# Mutating an antibody against an Azospira phasin

Our target was a phasin family protein from Azospira, or possibly one domain of it. The site lay on its helices, where polar and charged side chains mixed with hydrophobic ones.

The target sequence: MINLHNHLLAVTKTNMENTLDLAHGSFASIERLANLNLNTARALLEHGIEHTRCVMGAKSAQEVLELQTKATQPVLGQTLAYLQNAQQIVTMSQQEHKARVQQQVTDMGQQVAATVEHAVAAVTRLGKPIK

The starting antibody Fv: VH: EVQLVQSGPELKKPGASVKVSCKASGYTSTRNIINWVRQAPGQGLEWMGWIFILLSLPTYADDFKGRFVFSLDTSVSTAYLQISSLKAEDTAVYYCERMFGTNNWGQGTLVTVSS VL: DIQVTQSPSSLSASVGDRVTITCITSTDISYNLNWYQQKPGKVPKLLISGADRLQPGVPSRFSGSGSGTDFTLTISSLQPEDVATYYCLQTFRPPNTFGQGTKVEIK

All structures and binding effects here were computed rather than measured, so they may be mistaken. HC and LC mark the antibody's heavy and light chains, and residues with neither label belong to the target. Numbering runs sequentially along each chain, without an antibody scheme.

## Round 1: LC Asn32Thr/Pro94Tyr

We began with LC Asn32Thr/Pro94Tyr, which was predicted to bind better and became the best design so far. In CDR-L1, threonine rested against Asn85, as asparagine had. In CDR-L3, tyrosine kept proline's contact with Gly77 but lost Ala81. HC Trp50 also left Ala81, and LC Arg53 lost a hydrogen bond to the Ile89 backbone. These contacts did not explain the gain.

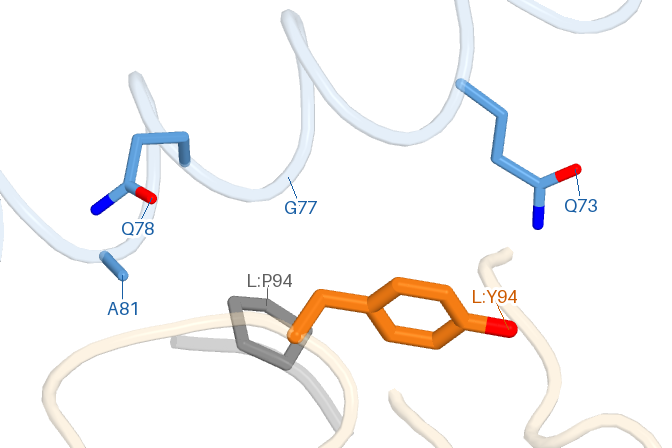
LC Pro94Tyr, with the old side chain gray, the new one orange, and target Gly77, Gln78 and Ala81 blue. Here and below, any dashes link polar atoms that lie close in one sampled model; a bond that most other predictions lack is treated as absent in the text.

## Round 2: LC Arg53Ile

LC Arg53Ile left predicted binding essentially unchanged and was not kept. This CDR-L2 arginine had touched Met92 and formed a salt bridge with Glu96. Isoleucine retained only Met92, suggesting that the salt bridge was dispensable or that hydrophobic packing made up for it.

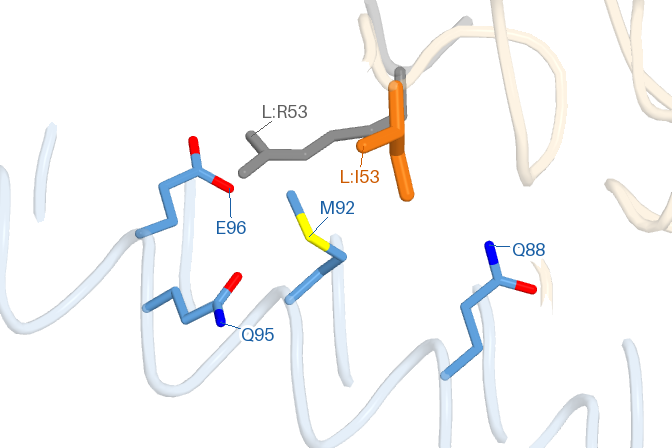
LC Arg53Ile beside target Met92 and Glu96.

## Round 3: HC Phe52Leu/Phe100Met and LC Thr91Tyr

With HC Phe52Leu/Phe100Met and LC Thr91Tyr, the modelled interaction got far weaker. Previously, HC Phe52 had touched Leu80, HC Phe100 had lain against Leu83, Gln84 and Gln87, and LC Thr91 had hydrogen-bonded to Asn85. The variant could not be placed reliably. A bulky tyrosine may have crowded Asn85, but the mutations' effects could not be separated.

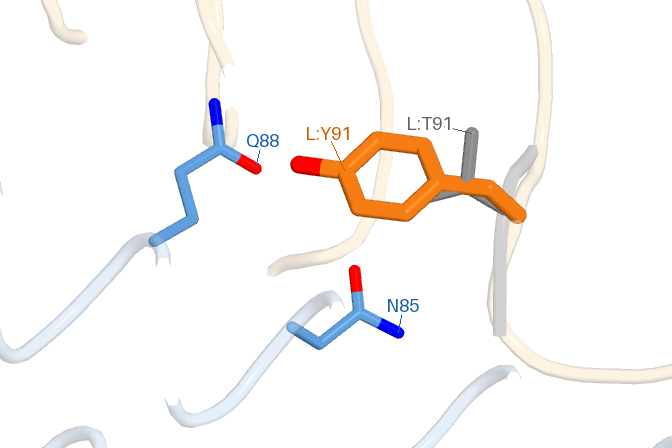
LC Thr91Tyr, laid onto the earlier design's pose, near target Asn85 and Gln88.

## Round 4: LC Asp52Asn

LC Asp52Asn was predicted to diminish binding. In CDR-L2, aspartate's salt bridge with Arg32 became a hydrogen bond. Elsewhere, LC Phe92 lost Leu36 and Thr40. Asparagine has nearly the shape of aspartate but is neutral, so the negative charge probably mattered.

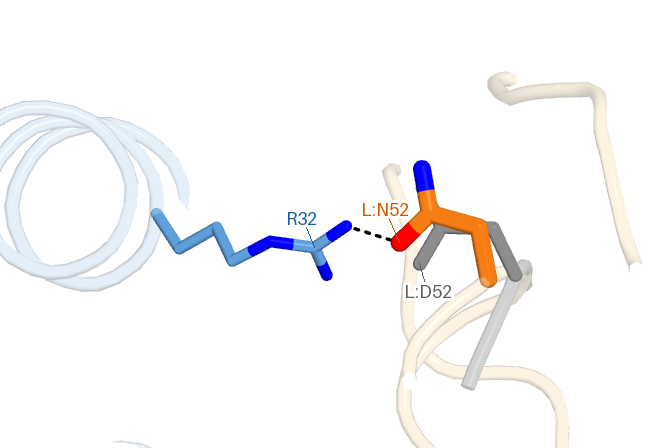
LC Asp52Asn facing target Arg32.

## Round 5: HC Met99Gly and LC Phe92Leu

Predicted binding stayed about the same with HC Met99Gly and LC Phe92Leu, so neither was carried forward. Glycine in CDR-H3 hardly reached Gln84, which methionine had touched. In CDR-L3, phenylalanine had covered Leu36, Asn39, Thr40 and Ala43, while leucine kept only Asn39 and the backbone hydrogen bond to Gln78. New contacts, including HC Trp50 with Ala81 and LC Arg93 with Ala43, may have compensated.

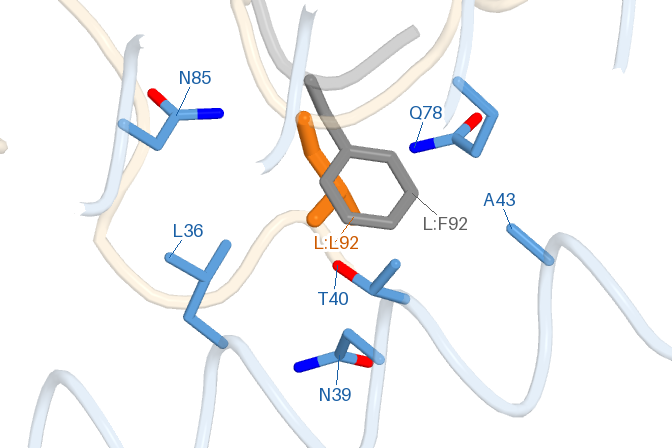
LC Phe92Leu among target Leu36, Asn39, Thr40 and Ala43.

## Round 6: LC Asp28Leu

LC Asp28Leu was predicted to bind about equally well and was set aside. This CDR-L1 position traded a hydrogen bond to Asn39 for packing and a backbone hydrogen bond with Arg42. Nearby, LC Ser30 lost its hydrogen bond to Asn39, while LC Tyr31 gained one to Glu31. The exchanges apparently balanced out.

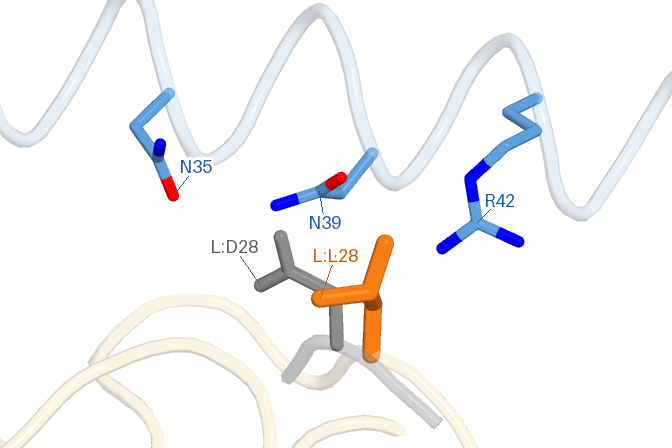
LC Asp28Leu near target Asn35, Asn39 and Arg42.

## Round 7: HC Ile33Phe and LC Asp28Glu/Phe92Tyr

Combining HC Ile33Phe with LC Asp28Glu/Phe92Tyr reduced predicted binding. The new CDR-H1 phenylalanine reached Leu80, whereas isoleucine had made no stable contact. However, LC Glu28 lost the hydrogen bond to Asn39, LC Tyr92 lost Leu36, Thr40 and Ala43, and LC Ser30 stopped hydrogen-bonding to Asn35 and Asn39. The light-chain losses plausibly outweighed the added packing.

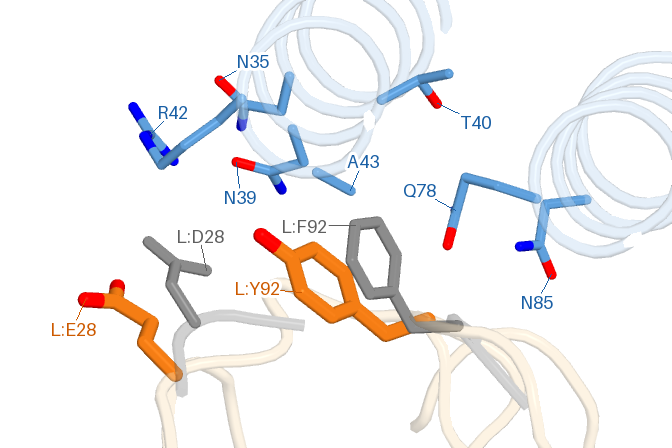
LC Asp28Glu/Phe92Tyr with target Asn35, Asn39, Thr40 and Ala43.

## Round 8: LC Asp52Glu/Phe92His

LC Asp52Glu/Phe92His was predicted to bind much more weakly, and no dependable pose emerged. Glutamate preserved the charge that had paired with Arg32, but added length. Histidine put a smaller, more polar ring where phenylalanine had met Leu36 and Ala43. Either could have been responsible.

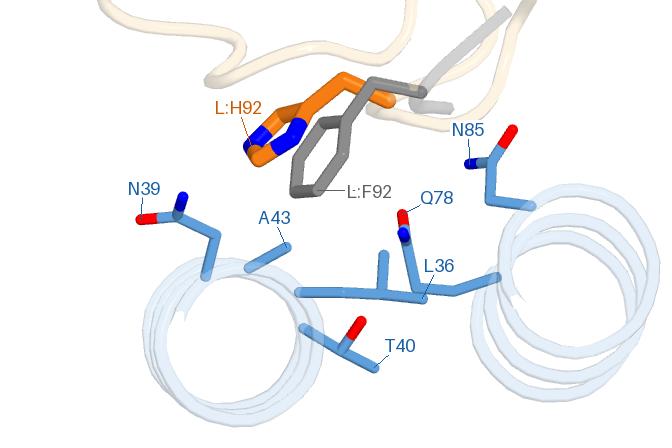
LC Phe92His with target Leu36, Asn39, Thr40 and Ala43.

## Round 9: LC Thr32Asp

LC Thr32Asp alone sharply reduced predicted binding. Threonine had sat against Asn85, and with aspartate the antibody's placement became uncertain. One possible reason was the cost of stripping water from a charged group without a positive partner to receive it.

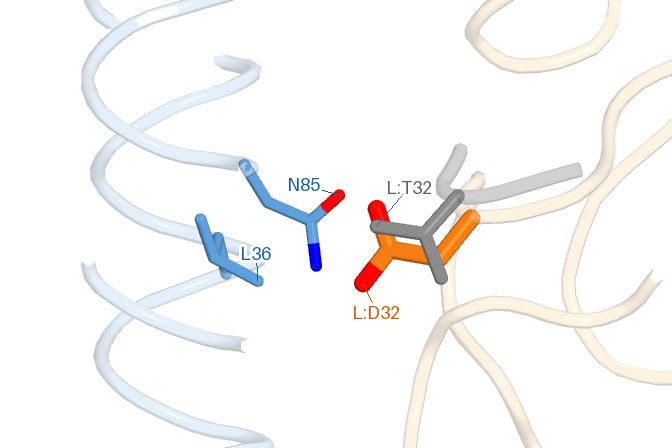
LC Thr32Asp, superimposed on the earlier pose, near target Leu36 and Asn85.

## Round 10: LC Asp52Ile

The modelled interaction got much weaker with LC Asp52Ile, leaving no trustworthy complex to inspect. Isoleucine could offer Arg32 neither aspartate's salt bridge nor asparagine's hydrogen bond, which may explain why this loss exceeded that of round 4.

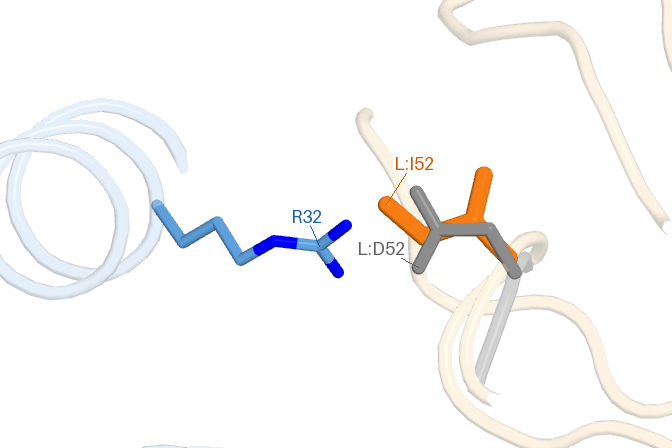
LC Asp52Ile, placed on the earlier pose, opposite target Arg32.

## Round 11: LC Tyr31Asp/Asp52Tyr

LC Tyr31Asp/Asp52Tyr was predicted to bind far worse, with no convincing pose. Both original residues had engaged Arg32, tyrosine by packing and aspartate by charge. Swapping them kept the same chemical groups, so their placement seemed to matter.

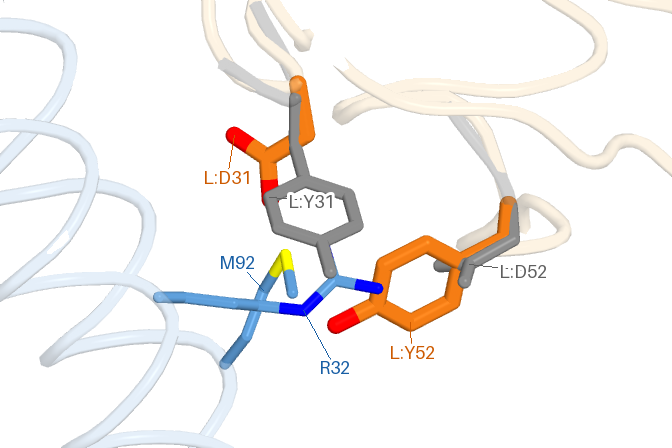
LC Tyr31Asp/Asp52Tyr, overlaid on the earlier pose, with target Arg32 and Met92.

## Round 12: HC Gly101Pro

HC Gly101Pro was predicted to boost binding and joined the round 1 mutations in the best design so far. Neither glycine nor proline made steady contact with the target. Instead, HC Phe100 gained Gln88 and LC Phe92 gained packing against Gln78, while HC Met99 drew back from Gln84. Proline restricts the backbone, so it may have held CDR-H3 in a useful shape.

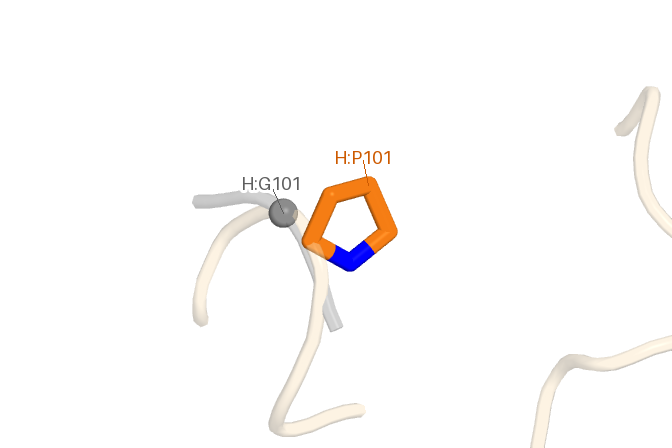
HC Gly101Pro, with no target residue close enough to draw.

## Round 13: LC Phe92Val

With LC Phe92Val, the antibody was predicted to bind more weakly. Valine kept Asn39 and the backbone hydrogen bond to Gln78, but lost the ring's packing against Leu36, Thr40, Ala43 and Gln78. LC Asp28 and LC Ser30 also lost hydrogen bonds to Asn39. Valine was probably too short for this patch. The somewhat longer leucine had been tolerated, though alongside another mutation.

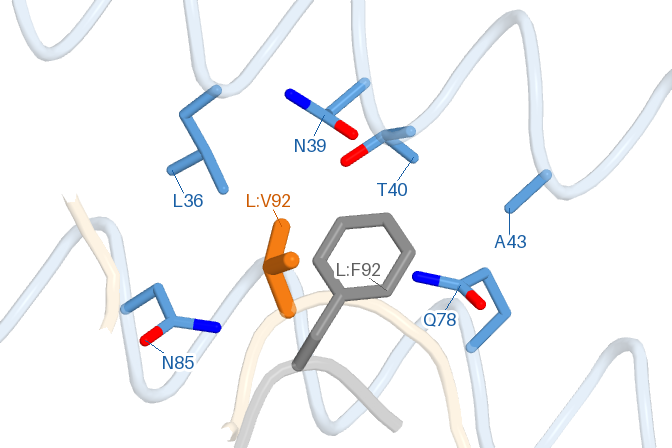
LC Phe92Val among target Leu36, Asn39, Thr40, Ala43 and Gln78.

## Round 14: HC Ile33Val/Phe52Leu/Met99Thr

HC Ile33Val/Phe52Leu/Met99Thr was predicted to bind more tightly and became the best design so far. HC Val33 settled against Leu80, which HC Leu52, unlike the earlier phenylalanine, only grazed. HC Ile33 and HC Met99 had merely brushed Gln84, and HC Thr99 made no lasting contact.

Elsewhere, HC Phe100 exchanged Gln87 for Asn85, HC Leu57 left Leu76, and LC Thr27 and the LC Asp28 backbone gained hydrogen bonds to Arg42. Smaller side chains may have let the antibody seat differently, though no single mutation could take the credit.

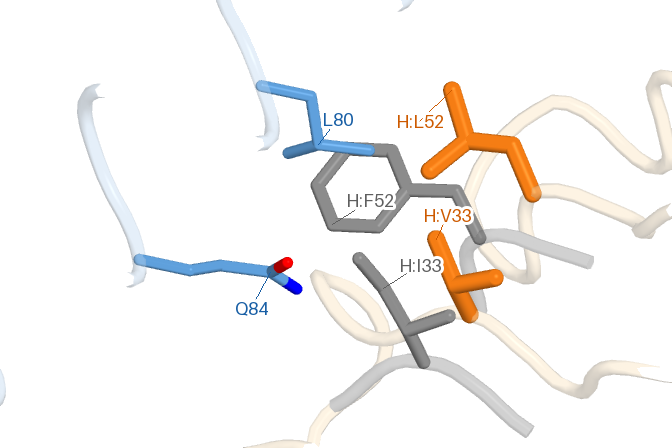
HC Ile33Val/Phe52Leu near target Leu80 and Gln84.

## Round 15: LC Arg53Thr

Predicted binding was reduced by LC Arg53Thr. Threonine still touched Met92 and removed a positive charge near Arg32, although LC Ser30 lost packing against Asn35. The contacts offered no clear explanation. Since isoleucine had been tolerated in an earlier design, this position may have needed more nonpolar surface than threonine supplied.

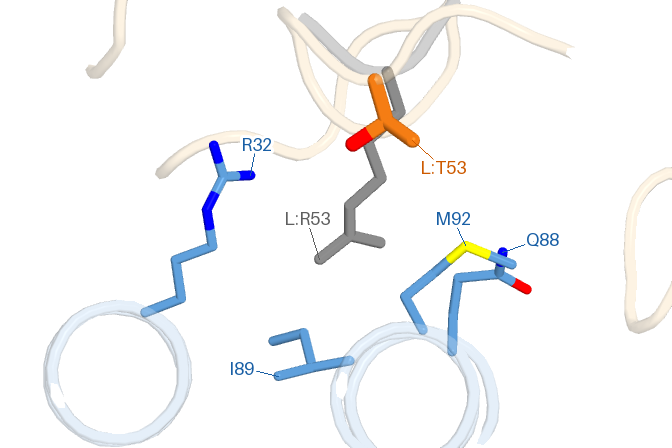
LC Arg53Thr with target Arg32, Ile89 and Met92.

## Round 16: LC Ser30Arg/Gly50Tyr/Asp52Asn

LC Ser30Arg/Gly50Tyr/Asp52Asn was predicted to diminish binding greatly, and its pose was unresolved. LC Ser30 had hydrogen-bonded to Asn35 and Asn39, while the LC Gly50 backbone and LC Asp52 had held Arg32. LC Asp52Asn had already been unfavorable alone, and large side chains at two small positions probably added crowding.

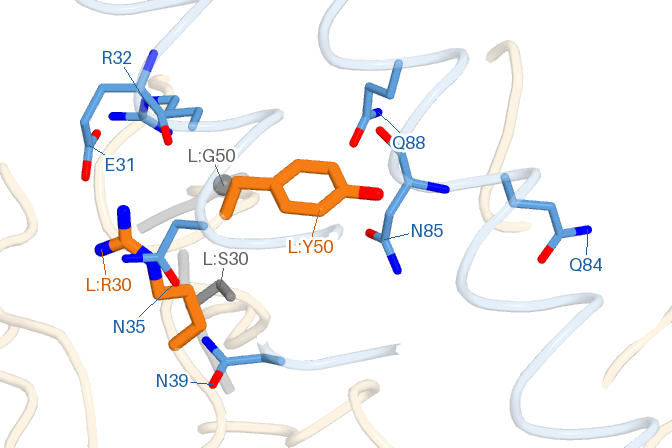
LC Ser30Arg/Gly50Tyr, laid onto the earlier pose, near target Arg32, Asn35, Asn39 and Gln88.

## The final design and what this target wants

The overall best came from round 14 and carried HC Ile33Val/Phe52Leu/Met99Thr/Gly101Pro and LC Asn32Thr/Pro94Tyr. It was predicted to bind far better than the start, with moderate confidence in the modelled interface.

Its sequence: VH: EVQLVQSGPELKKPGASVKVSCKASGYTSTRNVINWVRQAPGQGLEWMGWILILLSLPTYADDFKGRFVFSLDTSVSTAYLQISSLKAEDTAVYYCERTFPTNNWGQGTLVTVSS VL: DIQVTQSPSSLSASVGDRVTITCITSTDISYTLNWYQQKPGKVPKLLISGADRLQPGVPSRFSGSGSGTDFTLTISSLQPEDVATYYCLQTFRYPNTFGQGTKVEIK

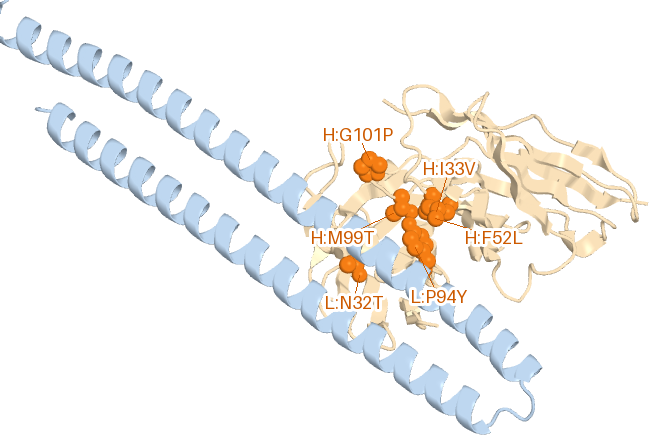
The final complex, with the target pale blue, the antibody pale orange, and side chains that differ from the start as orange spheres.

So what did the predictions favor? At Arg32, they favored a short acidic partner, LC Asp52, supported by the LC Tyr31 ring and the LC Gly50 backbone. The patch around Leu36 and Ala43 suited the broad hydrophobic ring of LC Phe92, while polar CDR-L1 residues hydrogen-bonded to Asn35, Asn39 and Arg42. Asn85 suited compact, neutral partners, LC Thr32 and LC Thr91, and Met92 accepted arginine or isoleucine at LC position 53.

HC Trp50, HC Phe100 and LC Tyr94 supplied aromatic packing between Leu76 and Gln88. Around them, the predictions favored HC Pro101 and, as a group, smaller residues at HC positions 33, 52 and 99. They argued against removing the charge of LC Asp52, or placing aspartate at LC position 32, threonine at LC position 53 or valine at LC position 92. Less certainly, since those mutations came in combinations, they also discouraged bulk at LC positions 30, 50 and 91.